Designing an antibody Fv against a phosphopantetheine-binding protein from uncultured Aquimarina sp.

Target sequence: QTDLEKALCDIWVSVLGIEQVGITDHFFKIGGNSILAMQLVHKISEQQSINIKVYDLFKFPTIKQLLEYTTKEESVEIPKLSERITPLSFSQQR

Starting heavy (HC) and light (LC) chains, each numbered sequentially: VH: QVQLVQSGAEVKKPGASVKVSCKASGYTFTDSIISWVRQAPGQGLEWMGWIKPSDDYASYNQKLQGRVTMTTDTSTSTAYMELRSLRSDDTAVYYCARADSPFNPEGQYWGQGTLVTVSS VL: DIVMTQSPDSLAVSLGERATINCKSSQSLLDLNMGKNLLTWYQQKPGQPPKLLIYWASKRSSGVPDRFSGSGSGTDFTLTISSLQAEDVAVYYCQSLFDLKFTFGQGTKLEIK

Here is the predicted structure of the unmutated complex.
């Protein structure tokens, strides 16, 4: 269990008011709701500099799933769309 | 093409249970939620609950909690809603509906409805 | 639990005129994380399931005509039909999606005057 996993477990314990949590425990099944989810994502951003939304937590409701999601997002970056778009002029349309 | 096909109409006695099925096709069943909504004759819409097939998390209308259970079978892409201890005021058309998530109702498709009649 | 109250319960509007339906929630529907009001509008015609019109208070669902618009925030929301057409005769429902609960308003019946 990594230092980050331990930190997230502590945040989950704090927000949910429970004794302990495993990295495979489902946030909404162990007492989470939308209000607590907002508190959770705020604390994660504040304490770990990881920016996630409540809907990300809904999709990835365990610490394990959430970390896999954020790690994959960091290792796969796509250039800004505006830098890759070259508009065709109207006269070039066939 | 997304389709939700519900089981047929049912007639029940008070005190019985009913289980309505909703078979989904045309999309990945585990990438969405299924919501259940009922409507008594001449009345408004009443949300019953929704279920997330990927992990079986469900949110229920508190008024109905204790009598309603929602489940899914991902191998057949089918959602189920069971309502127990039926009363005459449970007579309604029961709908299932698919949505992308509980926060984004776009991608919404509705089943045809299932009439459940509860009479003595 | 969130209570959703629509007004009026019914209204009659002449063809081509503006129809306005109000929806009030017992608490704010603003989701601060998303920056969206979790308020949805539905249209239901007799014998049919509901049809999604507007979500996030003001975003028109795909295929919904431009004459339908939604506005409001927090606890007070409005559905507007700018020029009523005959096919708009229906019952309209607002619905909260806040806190993972999908509470409906009681409905507003819209008729041609």
């Amino acid at each position: 269990q990594t230092d980050l996993e331990k930190a997230l477990c502590d945040i989950w314990v704090s927000v949910l008011g429970i004794e302990q949590v495993g990295i495979t425990d489902h946030f909404f099944k162990i007492g989470g709701n939308s209000i607590l989810a907002m508190q959770l994502v705020h604390k994660i951003s504040e304490q770990q500099s990881i920016n996630i939304k409540v809907y990300d937590l809904f999709k990835f409701p365990t610490i394990k799933q959430l970390l896999e999601y954020t790690t994959k997002e960091e290792s796969v970056e796509i250039p800004k769309l505006s830098e890759r778009i070259t508009p065709l002029s109207f006269s070039q349309q066939r | 093409q997304v389709q939700l096909v519900q089981s047929g109409a049912e007639v029940k006695k008070p005190g019985a249970s009913v289980k309505v099925s909703c078979k989904a096709s045309g999309y990945t069943f585990t990438d969405s939620i299924i919501s259940w909504v009922r409507q008594a004759p001449g009345q408004g819409l009443e949300w019953m609950g929704w279920i997330k097939p990927s992990d079986d998390y469900a949110s229920y209308n508190q008024k109905l909690q204790g009598r309603v259970t929602m489940t899914t079978d991902t191998s057949t892409s089918t959602a189920y809603m069971e309502l127990r201890s039926l009363r005459s005021d449970d007579t309604a058309v029961y709908y299932c509906a698919r949505a992308d998530s509980p926060f984004n109702p776009e991608g919404q498709y509705w089943g045809q409805g299932t009439l459940v009649t509860v009479s003595s | 639990d969130i209570v959703m109250t629509q007004s009026p319960d019914s209204l009659a509007v002449s063809l081509g005129e503006r129809a306005t339906i109000n929806c009030k929630s017992s608490q704010s529907l603003l989701d601060l994380n998303m920056g969206k009001n979790l308020l949805t509008w539905y249209q239901q015609k007799p014998g049919q399931p509901p049809k999604l019109l507007i979500y996030w208070a003001s975003k028109r669902s795909s295929g919904v005509p431009d004459r339908f618009s939604g506005s409001g925030s927090g606890t007070d929301f409005t559905l507007t039909i700018s020029s009523l057409q005959a096919e708009d005769v229906a019952v309209y429902y607002c619905q909260s999606l806040f806190d993972l609960k999908f509470t409906f308003g009681q409905g507003t019946k819209l008729e041609i005057k």

All structures and binding outcomes described here were computed, not measured.

Trial 1 combined HC Y57E/LC L32I. HC Tyr57, in CDR-H2, lay against target His26, Phe28 and Lys29, while LC Leu32, in CDR-L1, grazed target Met38. The variant ranked far lower than the parent sequence and had no reliable pose. Glutamate probably replaced the ring's broad surface poorly, although the LC swap may also have contributed.

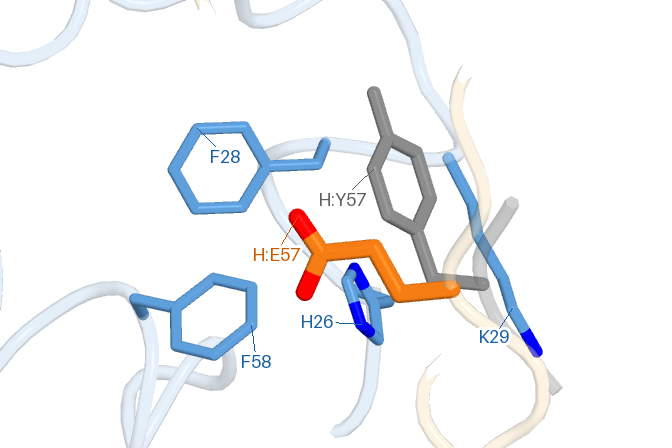
HC Y57E laid onto the earlier pose near target His26, Phe28, Lys29 and Phe58, with the old side chain gray, the new one orange and target residues blue. Each close-up shows one of several predicted models, with close polar atoms joined by dashes; a bond that most other predictions lack is treated as absent in the text.

Trial 2 made the single swap LC L32S, at the leucine that brushed target Met38. Predicted affinity was essentially unchanged, and the parent sequence stayed. The pose shifted and serine brushed Met38 too, suggesting that the leucine's bulk added little.

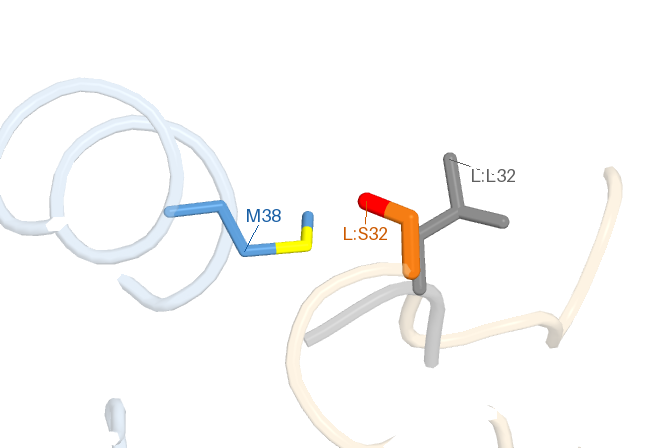
LC L32S beside target Met38.

Trial 3 exchanged aromatics in CDR-H2 with HC W50Y/Y57F. HC Trp50 rested on target Phe58, and HC Tyr57 on target His26, Phe28 and Lys29. The pair ranked lower, with no dependable pose. Tyrosine may have covered Phe58 less well than the larger tryptophan, but the swaps were not separated here.

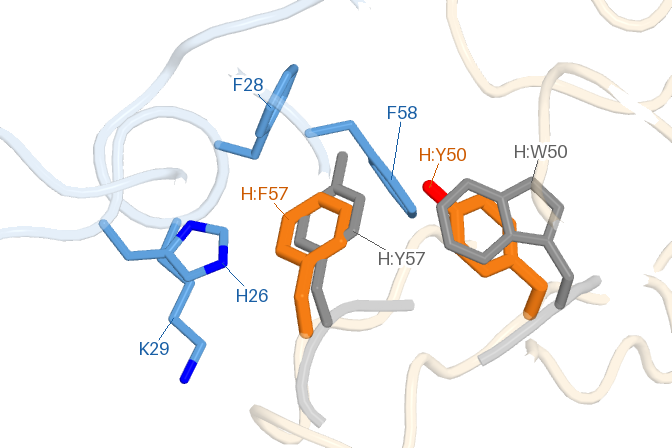
HC W50Y/Y57F near target His26, Phe28, Lys29 and Phe58.

Trial 4 introduced HC D100E/LC N33D. HC Asp100, in CDR-H3, had no consistent target contact. LC Asn33, in CDR-L1, packed against target Met38, Lys53 and Val54 and hydrogen-bonded to the Val54 backbone. Predicted affinity increased, and this variant became the parent sequence. LC Asp33 kept the asparagine's contacts, and the longer HC Glu100 just reached target Tyr55. A negative charge near Lys53 could explain the gain, though either swap might have been responsible.

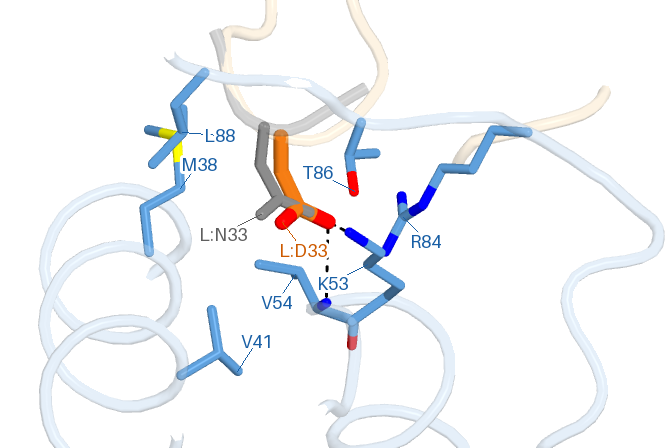
LC N33D near target Met38, Val41, Lys53 and Val54, with the old binder laid onto the new pose.

Trial 5 tested LC L32G/D33N, changing the leucine at the edge of target Met38 and the aspartate against target Met38, Lys53 and Val54. These swaps were expected to hurt binding. In a shifted pose, LC Gly32 still skimmed Met38, while LC Asn33 kept Lys53 and Val54, including the backbone hydrogen bond, but lost Met38. The result fitted a preference for aspartate, although glycine may also have loosened the loop.

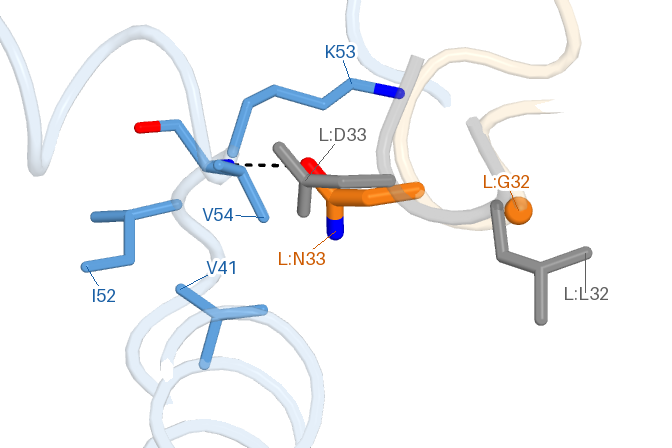
LC L32G/D33N near target Val41, Ile52, Lys53 and Val54, with the old binder laid onto the new pose.

Trial 6 paired HC Y57I/LC W56K. HC Tyr57 covered target His26, Phe28 and Lys29, whereas LC Trp56, in CDR-L2, made no lasting contact. Predicted affinity decreased. HC Ile57 retained His26 and Phe28 but lost Lys29, and LC Lys56 found no steady partner. As the pose shifted, LC Asp99 gained a hydrogen bond to target Ser34 and LC Leu100 came off Phe28. Isoleucine's shorter reach was a plausible cause, but an indirect effect of the lysine could not be excluded.

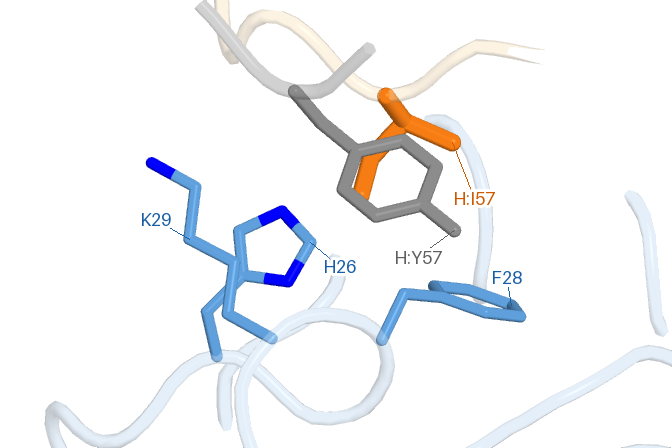
HC Y57I beside target His26, Phe28 and Lys29.

Trial 7 changed only the CDR-L3 leucine that sat on target Phe28, with LC L100V. Predicted affinity decreased sharply, and no convincing pose emerged. Valine is also hydrophobic but is shorter and branches closer to the backbone, so this position appeared to need leucine's length and shape.

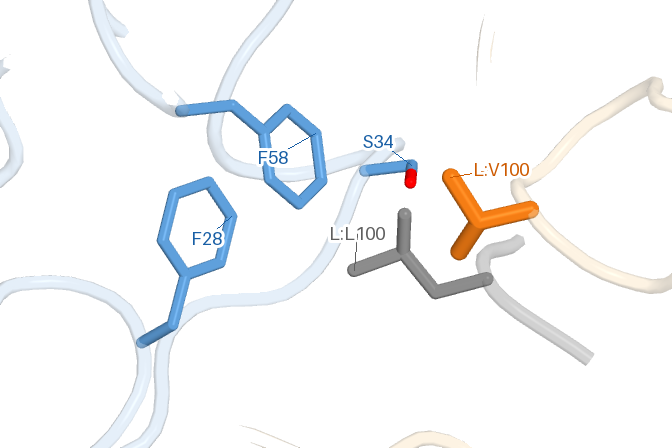
LC L100V near target Phe28, Ser34 and Phe58.

Trial 8 brought together HC Y57P/LC G35R. The HC tyrosine lay across target His26, Phe28 and Lys29, and the CDR-L1 glycine had no regular target contact. This design ranked much lower and could not be placed with confidence. Proline removes the aromatic surface and constrains the backbone, while replacing glycine with arginine can strain a turn. Either could have disrupted its loop.

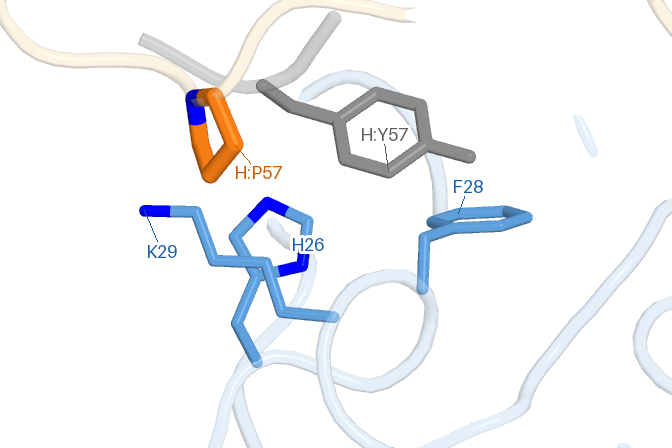
HC Y57P laid onto the earlier pose beside target His26, Phe28 and Lys29.

Trial 9 was LC L32I/D33K. LC Leu32 lightly touched target Met38, and LC Asp33 met target Met38, Lys53 and Val54. The combination was expected to hurt binding badly, and its pose was uncertain. A long, positive side chain near Lys53 was a likely problem. However, L32I had also been present in trial 1 and could have contributed to both losses.

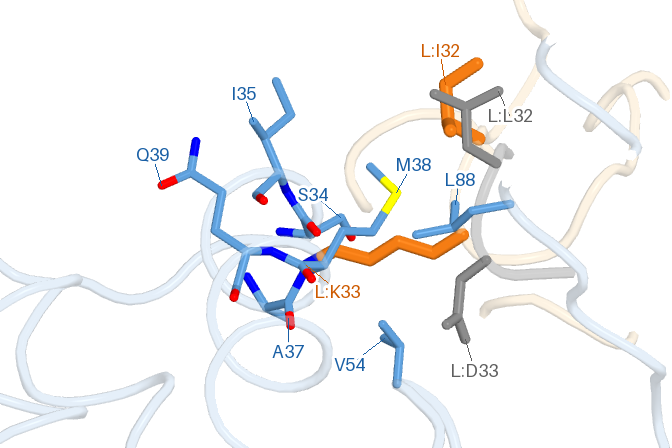
LC L32I/D33K laid onto the earlier pose near target Ser34, Ile35, Met38 and Val54.

Trial 10 applied HC S54A/Y57F in CDR-H2. HC Ser54 had no stable target contact, and HC Tyr57 packed against target His26, Phe28 and Lys29. The variant ranked higher and replaced the parent sequence. HC Phe57 preserved the ring's contacts, so the hydroxyl seemed dispensable, and HC Ala54 stayed out of contact. The contacts did not explain the gain or assign it to either swap. They did leave W50Y as the likelier cause of the decrease in trial 3.

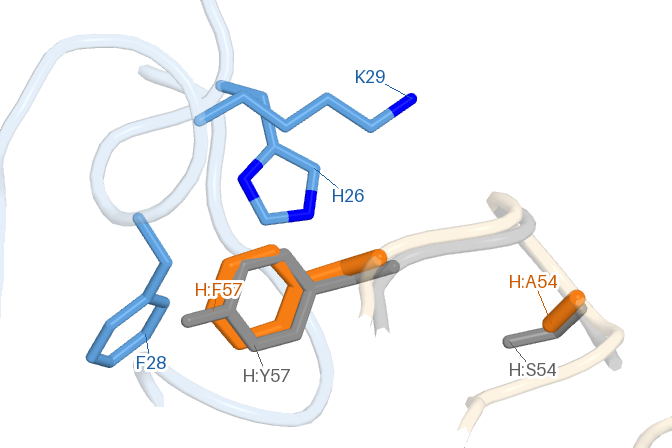
HC S54A/Y57F near target His26, Phe28 and Lys29.

Trial 11 reversed a CDR-H2 charge with HC K52E. The lysine lay against target Phe58 and hydrogen-bonded to its backbone. A large decrease in predicted affinity followed. The Fv adopted a different pose, in which HC Glu52 hydrogen-bonded to target Ser34 instead. Lysine can donate a hydrogen bond to a backbone carbonyl and charged glutamate cannot, so the swap probably removed an anchor.

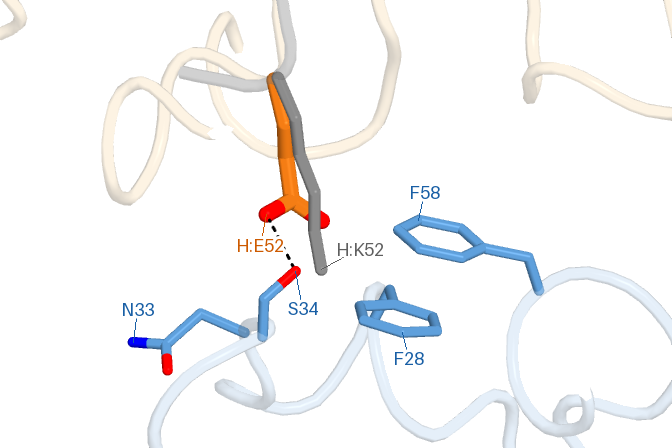
HC K52E near target Phe28, Asn33, Ser34 and Phe58, with the old binder laid onto the new pose.

Trial 12 joined HC S101M/LC L100A. HC Ser101, in CDR-H3, contacted target Tyr55, and LC Leu100 contacted target Phe28. The design ranked far below the parent sequence. HC Met101 reached target Tyr55, Phe58 and Lys59, and LC Asp99 gained a hydrogen bond to target Ser34. However, LC Ala100 met Phe58 instead of Phe28, and HC Lys52 stopped packing on Phe58. Given trial 7, shortening the leucine probably mattered, although methionine may also have crowded the site.

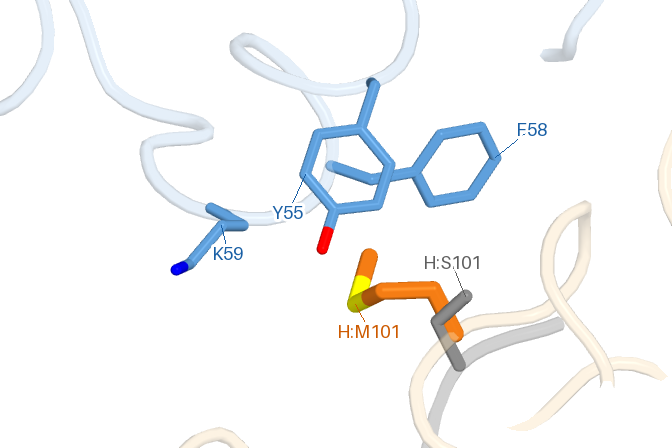
HC S101M beside target Tyr55, Phe58 and Lys59.

Trial 13 used HC F57L/LC L100V. Both original residues touched target Phe28, and HC Phe57 also touched target His26 and Lys29. Predicted affinity decreased steeply. The pose moved, leaving HC Leu57 on target Phe28 and Phe58 and LC Val100 without steady contact. LC Asp99 also lost its packing and backbone hydrogen bond with target Ser34. L100V had caused a large drop by itself, so the cost of F57L remained unclear.

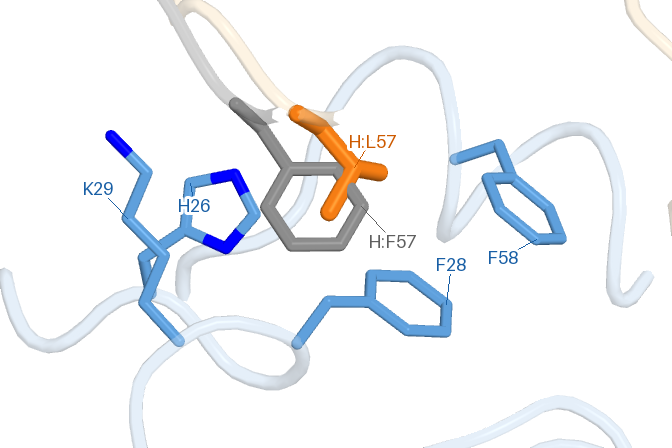
HC F57L near target His26, Phe28, Lys29 and Phe58.

Trial 14 altered both third loops with HC F103V/LC D99V. HC Phe103 nestled against target Val54, Tyr55 and Phe58, while LC Asp99 touched target Ser34 and hydrogen-bonded to its backbone. The variant ranked much lower and gave no trustworthy pose. Valine offers neither the ring's surface nor a hydrogen-bonding side chain, so either swap could have been costly.

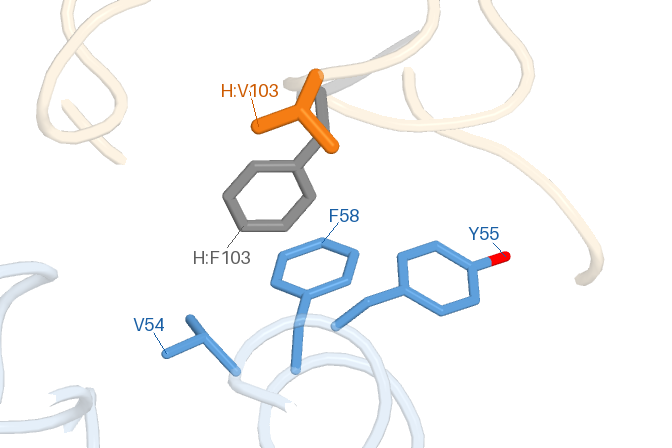
HC F103V laid onto the earlier pose beside target Val54, Tyr55 and Phe58.

Trial 15 examined HC P102F/LC L100Q. HC Pro102 sat against target Phe58, and LC Leu100 against target Phe28. Together the swaps were expected to hurt binding severely, and the pose was unresolved. Phenylalanine may have crowded Phe58 or reshaped CDR-H3, while glutamine put a polar group where a hydrophobic one had packed.

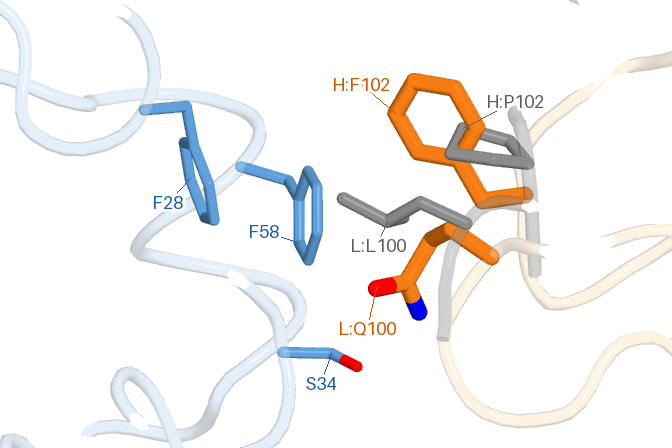
HC P102F/LC L100Q near target Phe28, Ser34 and Phe58.

Trial 16 made one CDR-L1 swap, LC D31M, at an aspartate that only skimmed target Met38. The change was expected to help binding and was carried into the parent sequence. The pose shifted and LC Met31 packed against target Val54. A flexible, nonpolar side chain probably suited this hydrophobic patch better than a short, charged one.

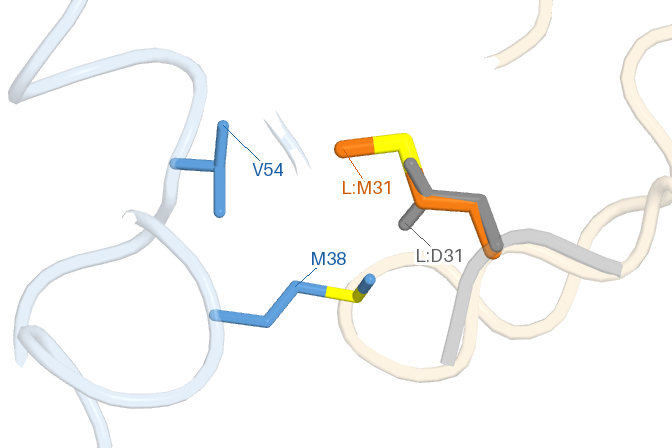
LC D31M beside target Met38 and Val54, with the old binder laid onto the new pose.

Trial 17 combined HC D56G/LC L30F. HC Asp56, in CDR-H2, grazed target Lys29, and LC Leu30, in CDR-L1, had no persistent contact. The variant ranked about level with the parent sequence and was not kept. Despite a shift in pose, HC Gly56 still grazed Lys29 and LC Phe30 gained no partner, suggesting that both positions were peripheral.

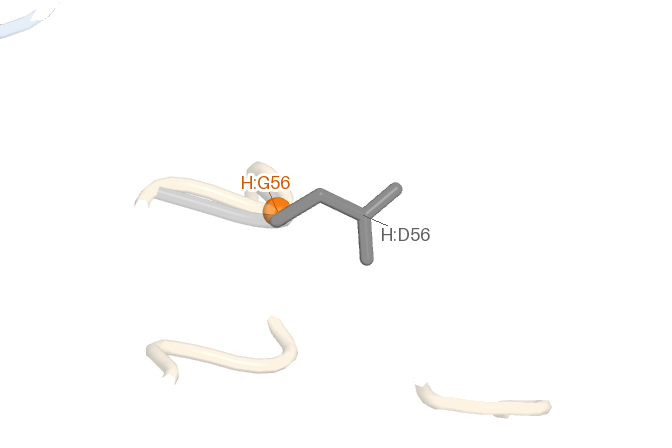
HC D56G, with no target residue close enough to be drawn.

Trial 18 revisited LC L32S in the newer parent sequence, where the leucine still brushed target Met38. Predicted affinity again held steady, and the swap was not adopted. Serine made the same faint contact, consistent with a minor role for the leucine.

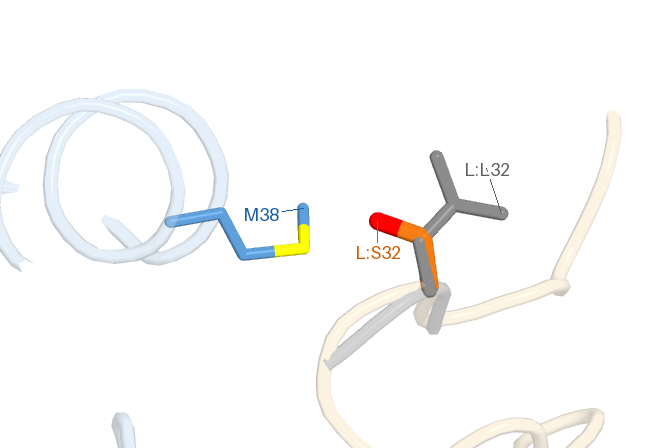
LC L32S next to target Met38.

The best design came from trial 16 and carried HC S54A/Y57F/D100E and LC D31M/N33D. It ranked far higher than the start, with moderate confidence in its predicted interface.

Final sequence: VH: QVQLVQSGAEVKKPGASVKVSCKASGYTFTDSIISWVRQAPGQGLEWMGWIKPADDFASYNQKLQGRVTMTTDTSTSTAYMELRSLRSDDTAVYYCARAESPFNPEGQYWGQGTLVTVSS VL: DIVMTQSPDSLAVSLGERATINCKSSQSLLMLDMGKNLLTWYQQKPGQPPKLLIYWASKRSSGVPDRFSGSGSGTDFTLTISSLQAEDVAVYYCQSLFDLKFTFGQGTKLEIK

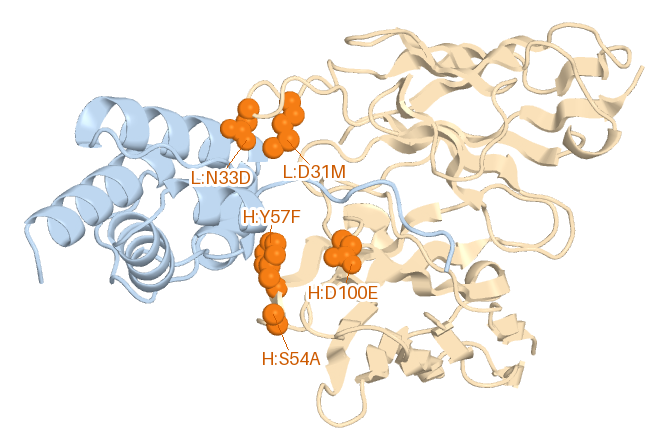
The whole final complex, with the target pale blue, the binder pale orange and side chains that differ from the start as orange spheres.

Overall, the predictions favored close packing around target Phe58 and Phe28. Phe58 was surrounded by HC Ile33, Trp50, Lys52, Pro102 and Phe103, the last also covering target Val54 and Tyr55. Phe28 was best met by leucine at LC position 100 and an aromatic ring at HC position 57, which also spanned target His26 and Lys29. Near Val54, the predictions favored nonpolar methionine at LC position 31 and, less certainly, aspartate at LC position 33 beside target Lys53. Hydrogen bonds ran from HC Lys52, LC Asp33 and LC Asp99 to the backbone at target Phe58, Val54 and Ser34 respectively, and from HC Asp55 to His26 and Lys29.

The clearest changes to avoid were shortening LC Leu100 and reversing the charge of HC Lys52. Nonaromatic residues at HC position 57, lysine at LC position 33, and replacements of HC Trp50, Pro102, Phe103 or LC Asp99 also ranked lower, though only in combination with other swaps.